Designing a minibinder against a Burkholderiaceae hydrolase fold

A tryptophan sits on a beta strand of this target, its broad indole ring part of a site flanked by helices and loops. The target is an alpha/beta hydrolase fold domain-containing protein from Burkholderiaceae, possibly one domain of it, and the binder is a 67-residue miniprotein. All structures and effects described here were computed, and real binding may differ.

Target sequence: MAVSEGGNIAVTLAADPNVPVSATAIWSGAGDWSWRDELWAFMRQACSEESAKDEAECQNVSTRQQFDSRLDEVFLHPSSQLYYSNMTNMYMSDAMTYPKPAYKNIHGKLLVVSGVRDTLIQSSDDFYKKAKQAGVNITYWRIEDMDHSIRKRPELIERSFEWLKQQLQ

Starting binder: SRLTIEEDRTDDDIHVSVFRFTFGGSRRGDHYAFIVRNLKKPDRYVILVVDDEDFDDDLIEYALKLR

The two are predicted to dock like this:
Amino acid sequence: MAVSEGGNIAVTLAADPNVPVSATAIWSGAGDWSWRDELWAFMRQACSEESAKDEAECQNVSTRQQFDSRLDEVFLHPSSQLYYSNMTNMYMSDAMTYPKPAYKNIHGKLLVVSGVRDTLIQSSDDFYKKAKQAGVNITYWRIEDMDHSIRKRPELIERSFEWLKQQLQ
Amino acid sequence: SRLTIEEDRTDDDIHVSVFRFTFGGSRRGDHYAFIVRNLKKPDRYVILVVDDEDFDDDLIEYALKLR
Repeated sequence: MAVSEGGNIAVTLAADPNVPVSATAIWSGAGDWSWRDELWAFMRQACSEESAKDEAECQNVSTRQQFDSRLDEVFLHPSSQLYYSNMTNMYMSDAMTYPKPAYKNIHGKLLVVSGVRDTLIQSSDDFYKKAKQAGVNITYWRIEDMDHSIRKRPELIERSFEWLKQQLQ
Repeated sequence: SRLTIEEDRTDDDIHVSVFRFTFGGSRRGDHYAFIVRNLKKPDRYVILVVDDEDFDDDLIEYALKLR
């Protein structure tokens, strides 16, 4: 499983005054999110399954304090060793340093398409609220029956491109 | 992080560039940025960023239809 950083990258570009972005689409992600909070929620759910009983990092999710202490160690000692699934300690360390966008600098029109079944849905909700409050021109398609994988929903991919096309008129 | 150009196409008035970003030496950290420009409206860019798991060559064909 990959945590989606694509939204943060897209919004960083949309907040750059030297990039004349007219429209930005973010699928199954957010332009601003807490890596630790999202990973905590993901690990709590993943480690609650019987099949994950022997996963080493699942011993570090009994409390948020244990989890944060473990991530602090990973941040200080990045390596090619796996943290969980296909995520290396180096990837984890890099992801924790990704900068937050300046909402007031976000320009153009944004579309967020996120599924309610996605573990990241709260991050999309929070980003939408913050962006809306900051005066960002943002549209939010919150899809009740979608998980993280928009490619299972080709009609939403088509609708997203149609939306982008309309913003170019 | 590394940035490589994966695709650079023009069809009629639409120019699509696809860049790959790689984090932490793992392909799971790969993301693709589509930068789409209508050459008749050069001050208007469209950006779409896609996770590696959602990338499909068909997305390039969708981007070429943006005008």

The starting binder paired its fourth strand with the target strand bearing Trp27 and laid its helix against the target's Phe161. Each variant was made from the reference, the best design so far, and its edits were carried forward only if it became the new reference.

The binder was first modified through R28Q, and its predicted affinity held steady. Arg28, in a binder loop, had rested against the target's Ala2, while glutamine only grazed the target's Asn86. That peripheral contact seemed to matter little.

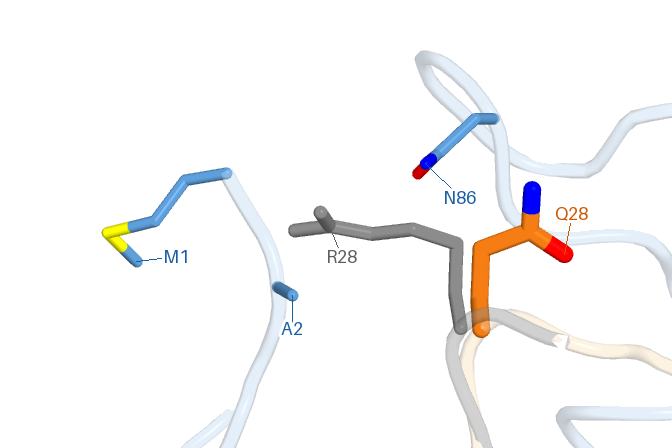
R28Q near the target's Ala2 and Asn86, with the old side chain gray, the new one orange and target residues blue. The close-ups each come from a single predicted structure, whose polar contacts are dashed; the text counts only contacts that most of the models share.

The predicted effect of Y62R on binding was positive, and it became the reference. On the binder's helix, Tyr62 had hydrogen bonded to the target's Glu158 and leaned on Phe161. Arginine kept Phe161 and reached Ile157. Its long stem can cover hydrophobic residues, and its positive tip probably suited nearby Glu158, with which it formed a salt bridge in later models.

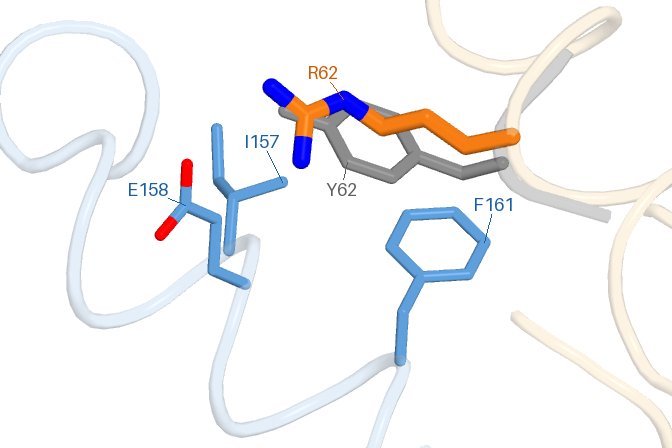
Y62R with the target's Ile157, Glu158 and Phe161.

In the modelled complex, R28H was an affinity-neutral change. The binder's Arg28 lay against the target's Asn86 in this reference, whereas histidine just brushed Ala2. With its partners shifting between models, this position looked like no anchor.

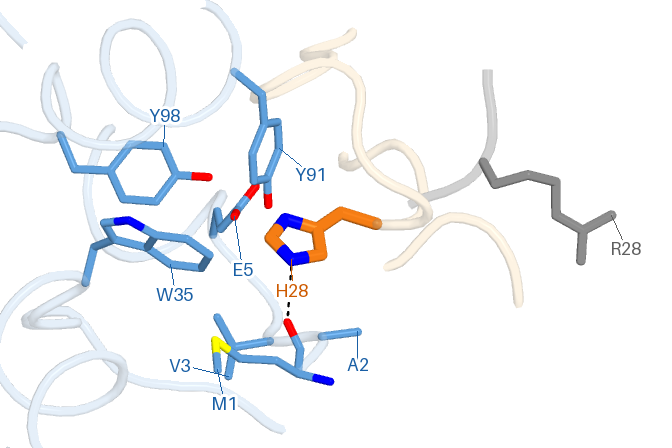
R28H, with the old binder laid onto the new pose, among target residues including Ala2, Glu5 and Tyr91.

With Y45R, predicted affinity rose sharply, giving a new reference. Tyr45, on the binder's fourth strand, had covered the target's Pro20 and Val21. Arginine lay against Val19 instead and kept the backbone pairing with Ser22 and Ala23. A flexible side chain may fit this loop better than a ring, though the contacts do not explain so large a gain.

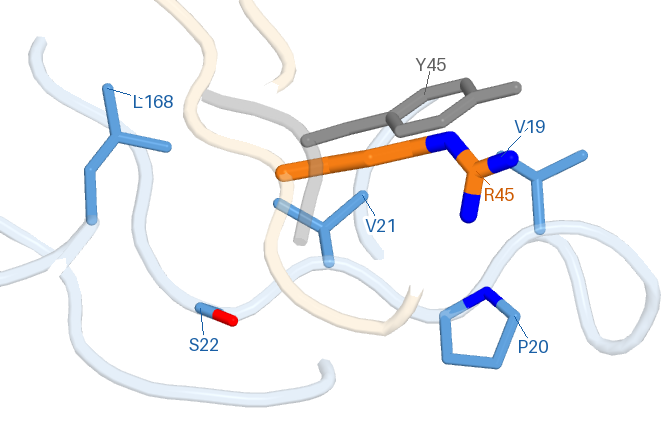
Y45R beside the target's Val19, Pro20, Val21 and Ser22.

The computed effect of A63L was strongly negative. Alanine and leucine alike only skimmed the target's Phe161 from the binder's helix. However, the binder's Leu48 lost Phe161, and its Val49 lost backbone bonds to the target's Ala25 and Trp27. The added bulk may have disturbed how helix and strand sat together.

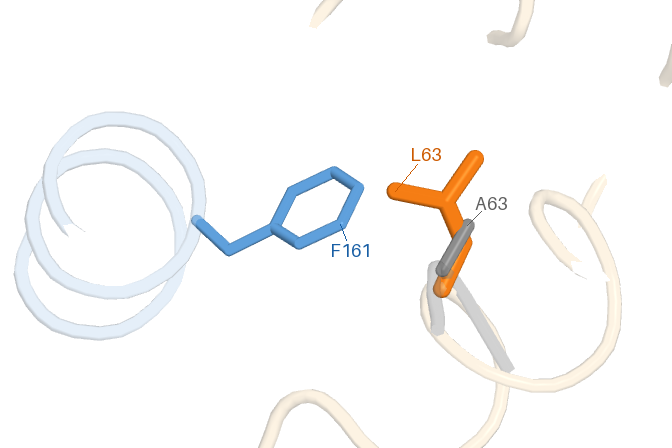
A63L next to the target's Phe161.

E53L was predicted to reduce affinity greatly. This binder loop position kept its backbone hydrogen bond to the target's Arg151, but neighbouring Asp54 lost its salt bridge to that arginine and its bond to the backbone of the target's Ile150. An acidic loop plausibly suited this basic patch better than a greasy one.

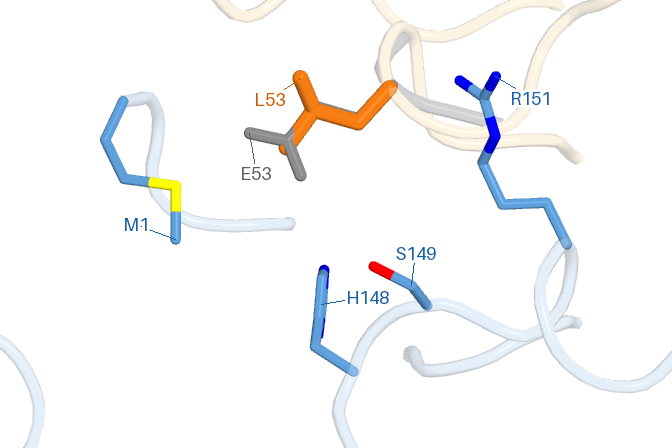
E53L with the target's His148, Ser149 and Arg151.

When the binder carried R2S/R45H, its expected affinity fell. Its Arg2 had formed a salt bridge with the target's Asp94 and rested on Tyr98, and serine held neither. The binder's His45 kept the strand pairing but traded the target's Val19 for Pro20, recalling the earlier tyrosine. Either edit could have been responsible.

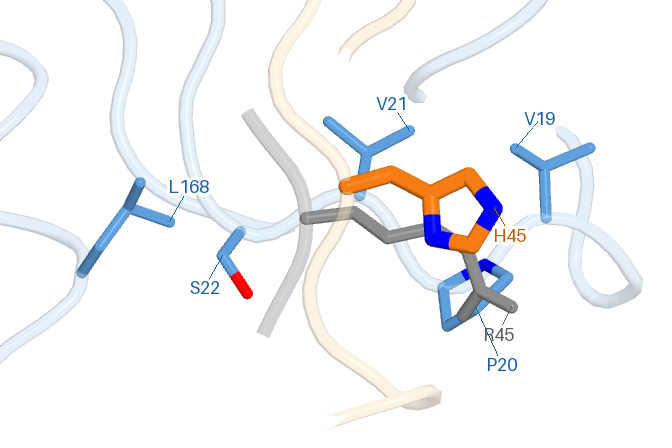
R45H beside the target's Val19, Pro20 and Ser22.

The effect of V36L on modelled binding was heavily negative. On the binder's third strand, leucine pressed against the target's Leu168, which valine had scarcely reached. Yet the binder lost Val49's backbone pairing with the target's Trp27, along with links to the target's Asp94 and His148. The longer side chain may have nudged the whole sheet out of place.

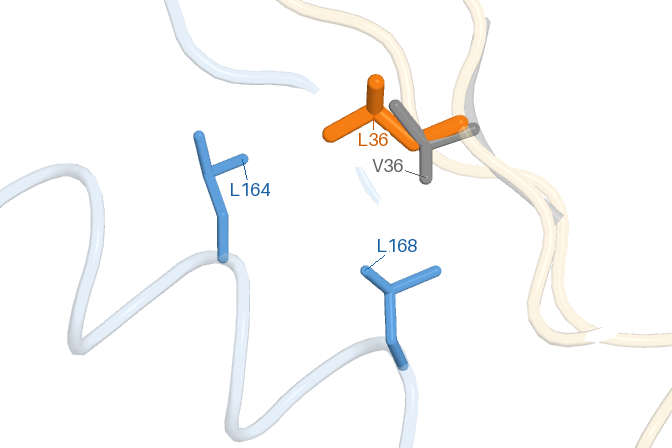
V36L near the target's Leu164 and Leu168.

For the complex, V46S/D54M was predicted to be a strongly affinity-reducing change. The binder's Val46 had nestled among the target's Ala23, Leu164, Gln167 and Leu168, and serine retained only Leu168. In the binder's loop, Met54 reached the target's Trp27 but gave up aspartate's salt bridge to Arg151. Strand pairing also frayed, and the two edits' shares could not be separated.

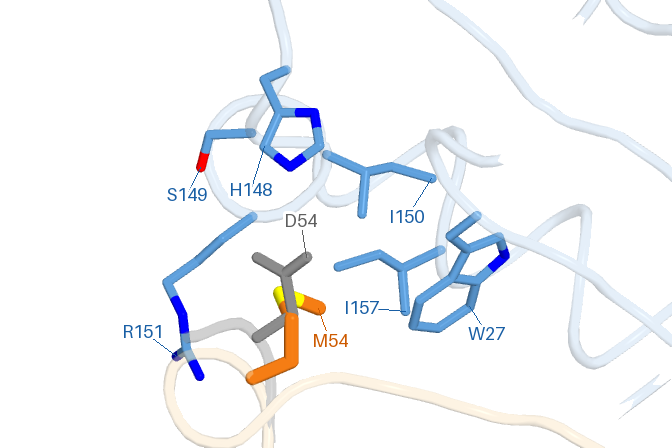
D54M among the target's Trp27, Ile150 and Arg151.

Through S26Q/D30A, predicted affinity rose, and this variant became the reference. Neither binder loop residue had held a lasting contact with the target. Gln26 now hydrogen bonded to the backbone of the target's Asn86 and Thr88 and to the Thr88 side chain, and lay against Tyr91. Ala30 still made no stable contact. Glutamine's longer reach offers a plausible explanation, but removing the aspartate's charge may also have helped.

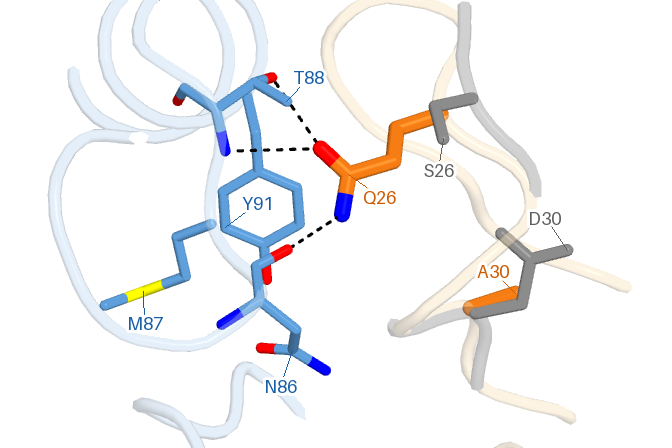
S26Q/D30A with the target's Asn86, Thr88 and Tyr91.

The expected effect of D51P was neutral. At the end of the binder's fourth strand, Asp51 had hydrogen bonded to the target's His148, while proline sat against Trp27. The new nonpolar contact may have offset the lost bond.

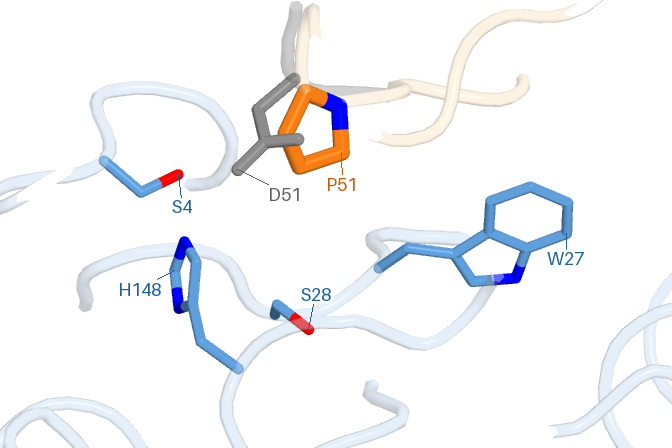
D51P between the target's Trp27 and His148.

L59V was a large setback for predicted affinity. From the binder's helix, Leu59 had spanned the target's Trp27 and Phe161. Valine, a carbon shorter, lost the tryptophan and hardly met the phenylalanine, probably leaving a gap between the rings.

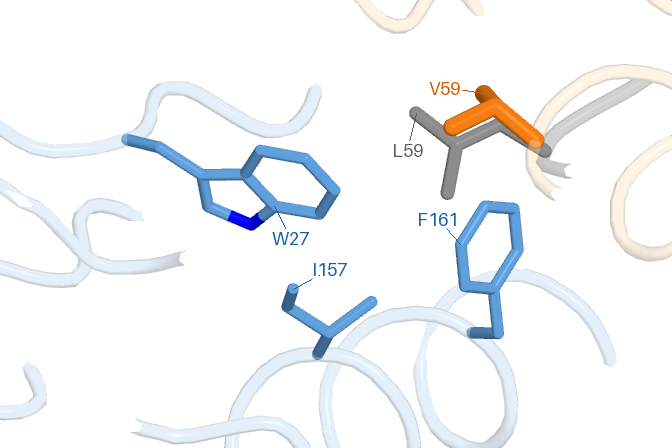
L59V with the target's Trp27, Ile157 and Phe161.

The binder was next modified through R37E, and its computed affinity barely moved. Arg37, on its third strand, had no persistent target contact, and glutamate only grazed the target's Leu168. Even a charge reversal seemed tolerable this far out.

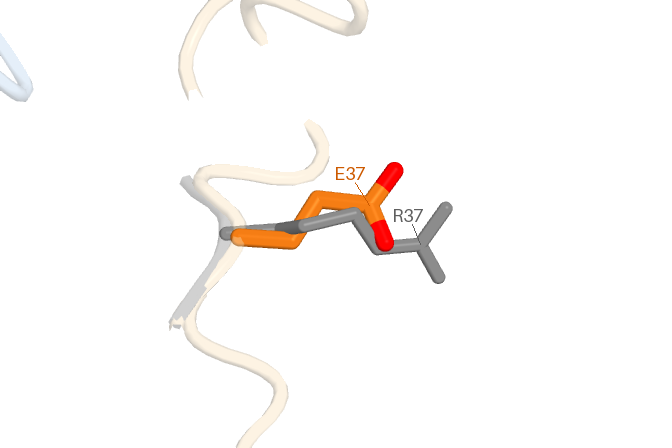
R37E, with no target residue close enough to be drawn.

The predicted effect of L48A was sharply negative. Leu48, midway along the binder's fourth strand, had filled the space beside the target's Ala25, Trp27 and Phe161. Alanine lost Phe161 and only brushed the others, and the binder's Val49 lost its backbone bond to Ala25. This hydrophobic patch appeared to need more than a methyl group.

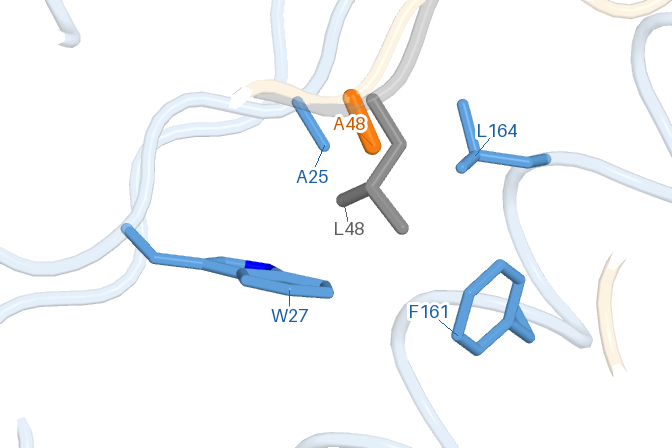
L48A facing the target's Ala25, Trp27, Phe161 and Leu164.

In the model, I35V was an affinity-neutral change. Neither residue engaged the target from this spot on the binder's third strand. The binder's His31 lost its bonds to the target's Ser4 and Glu5, apparently at little cost.

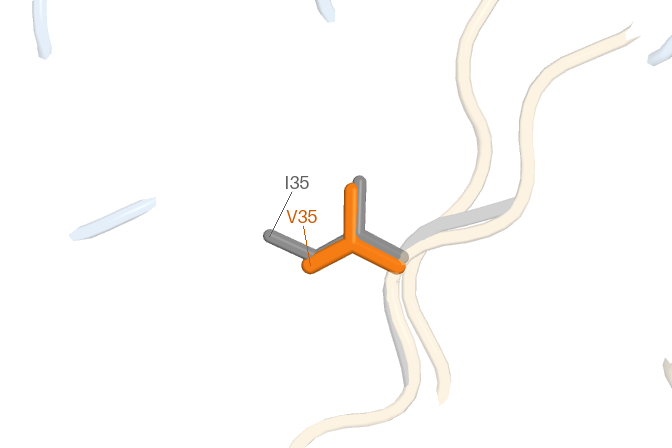
I35V, with no target residue near enough to show.

With V49S/R62E, expected affinity fell. The binder's Val49 had fitted against Gly6 and Ala10 of a target helix. Serine hydrogen bonded to the Gly6 backbone but lost that nonpolar fit and the pairing with the target's Trp27. The binder's Glu62 still touched the target's Phe161, but replaced a salt bridge to Glu158 with a like charge. Both edits could plausibly have contributed.

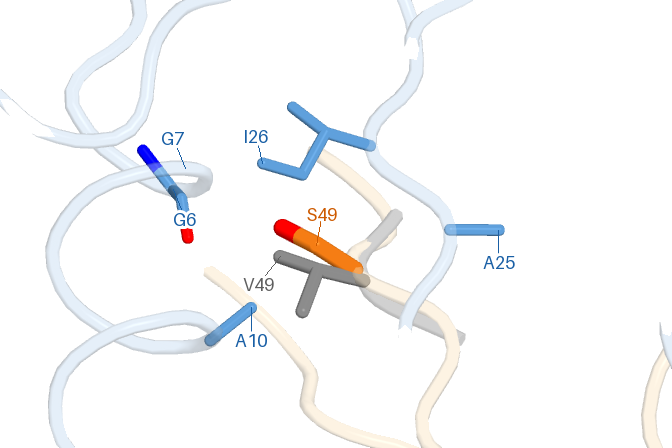
V49S near the target's Gly6, Ala10 and Ala25.

The modelled effect of H31S was neutral. On the binder's third strand, His31 had hydrogen bonded to the target's Ser4 and Glu5 and touched Gly6 and Ile9. Serine merely skimmed Glu5 and Ile9, suggesting that those well-formed contacts had added little.

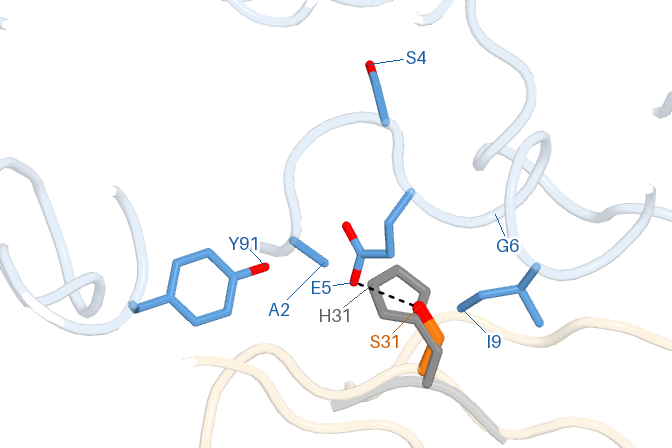
H31S beside the target's Ser4, Glu5, Gly6 and Ile9.

L66Y was predicted to weaken binding considerably. Near the binder's C-terminus, tyrosine touched the same target residues as leucine: Phe161, Lys165 and Leu168. The binder's Arg2 and His31 lost distant hydrogen bonds, so the larger ring may have shifted the pose, but the local contacts do not explain the drop.

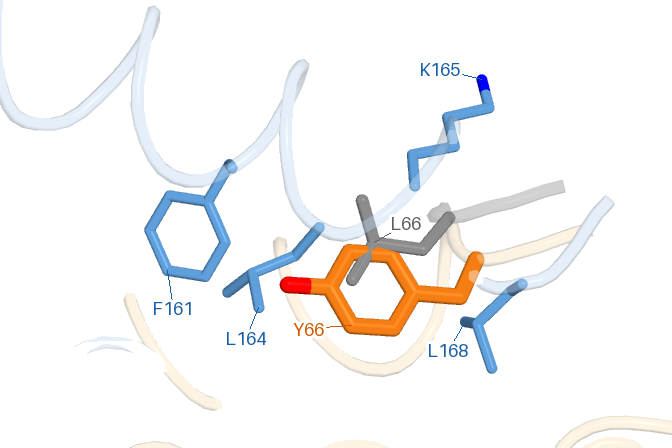
L66Y against the target's Phe161, Lys165 and Leu168.

The best design overall carried S26Q/D30A/Y45R/Y62R. It was predicted to bind far better than the start, with a confidently modelled interface.

Final binder: SRLTIEEDRTDDDIHVSVFRFTFGGQRRGAHYAFIVRNLKKPDRRVILVVDDEDFDDDLIERALKLR

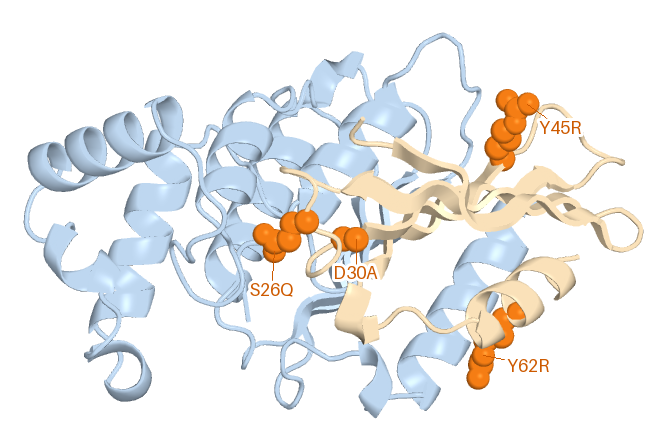
The final complex, with the target pale blue, the binder pale orange and the side chains that differ from the start as orange spheres.

For this target, the predictions favor a binder strand, residues 45 to 49, paired with the target's backbone from Ser22 to Trp27 and backed by closely fitted hydrophobic side chains. Binder Leu48 and Leu59 cover the target's Trp27 and Phe161, and Leu66 continues along the target's helix. Valines at binder positions 46 and 49 look worth keeping, though each was replaced only alongside another edit.

Around that core, the predictions favor arginine at binder position 45 by the target's Val19 and Pro20, arginine at 62 by the target's Glu158, and an acidic loop at 53 and 54 facing the target's Arg151. On evidence from paired edits, they also favor binder Arg2 by the target's Asp94, and Gln26, together with Ala30, for reaching the target's Thr88 loop. Binder positions 28, 31, 35, 37 and 51 tolerated the substitutions tried. The changes to avoid, by these predictions, are shortening the leucines at 48 and 59, adding bulk at 36, 63 or 66, and making the acidic loop hydrophobic.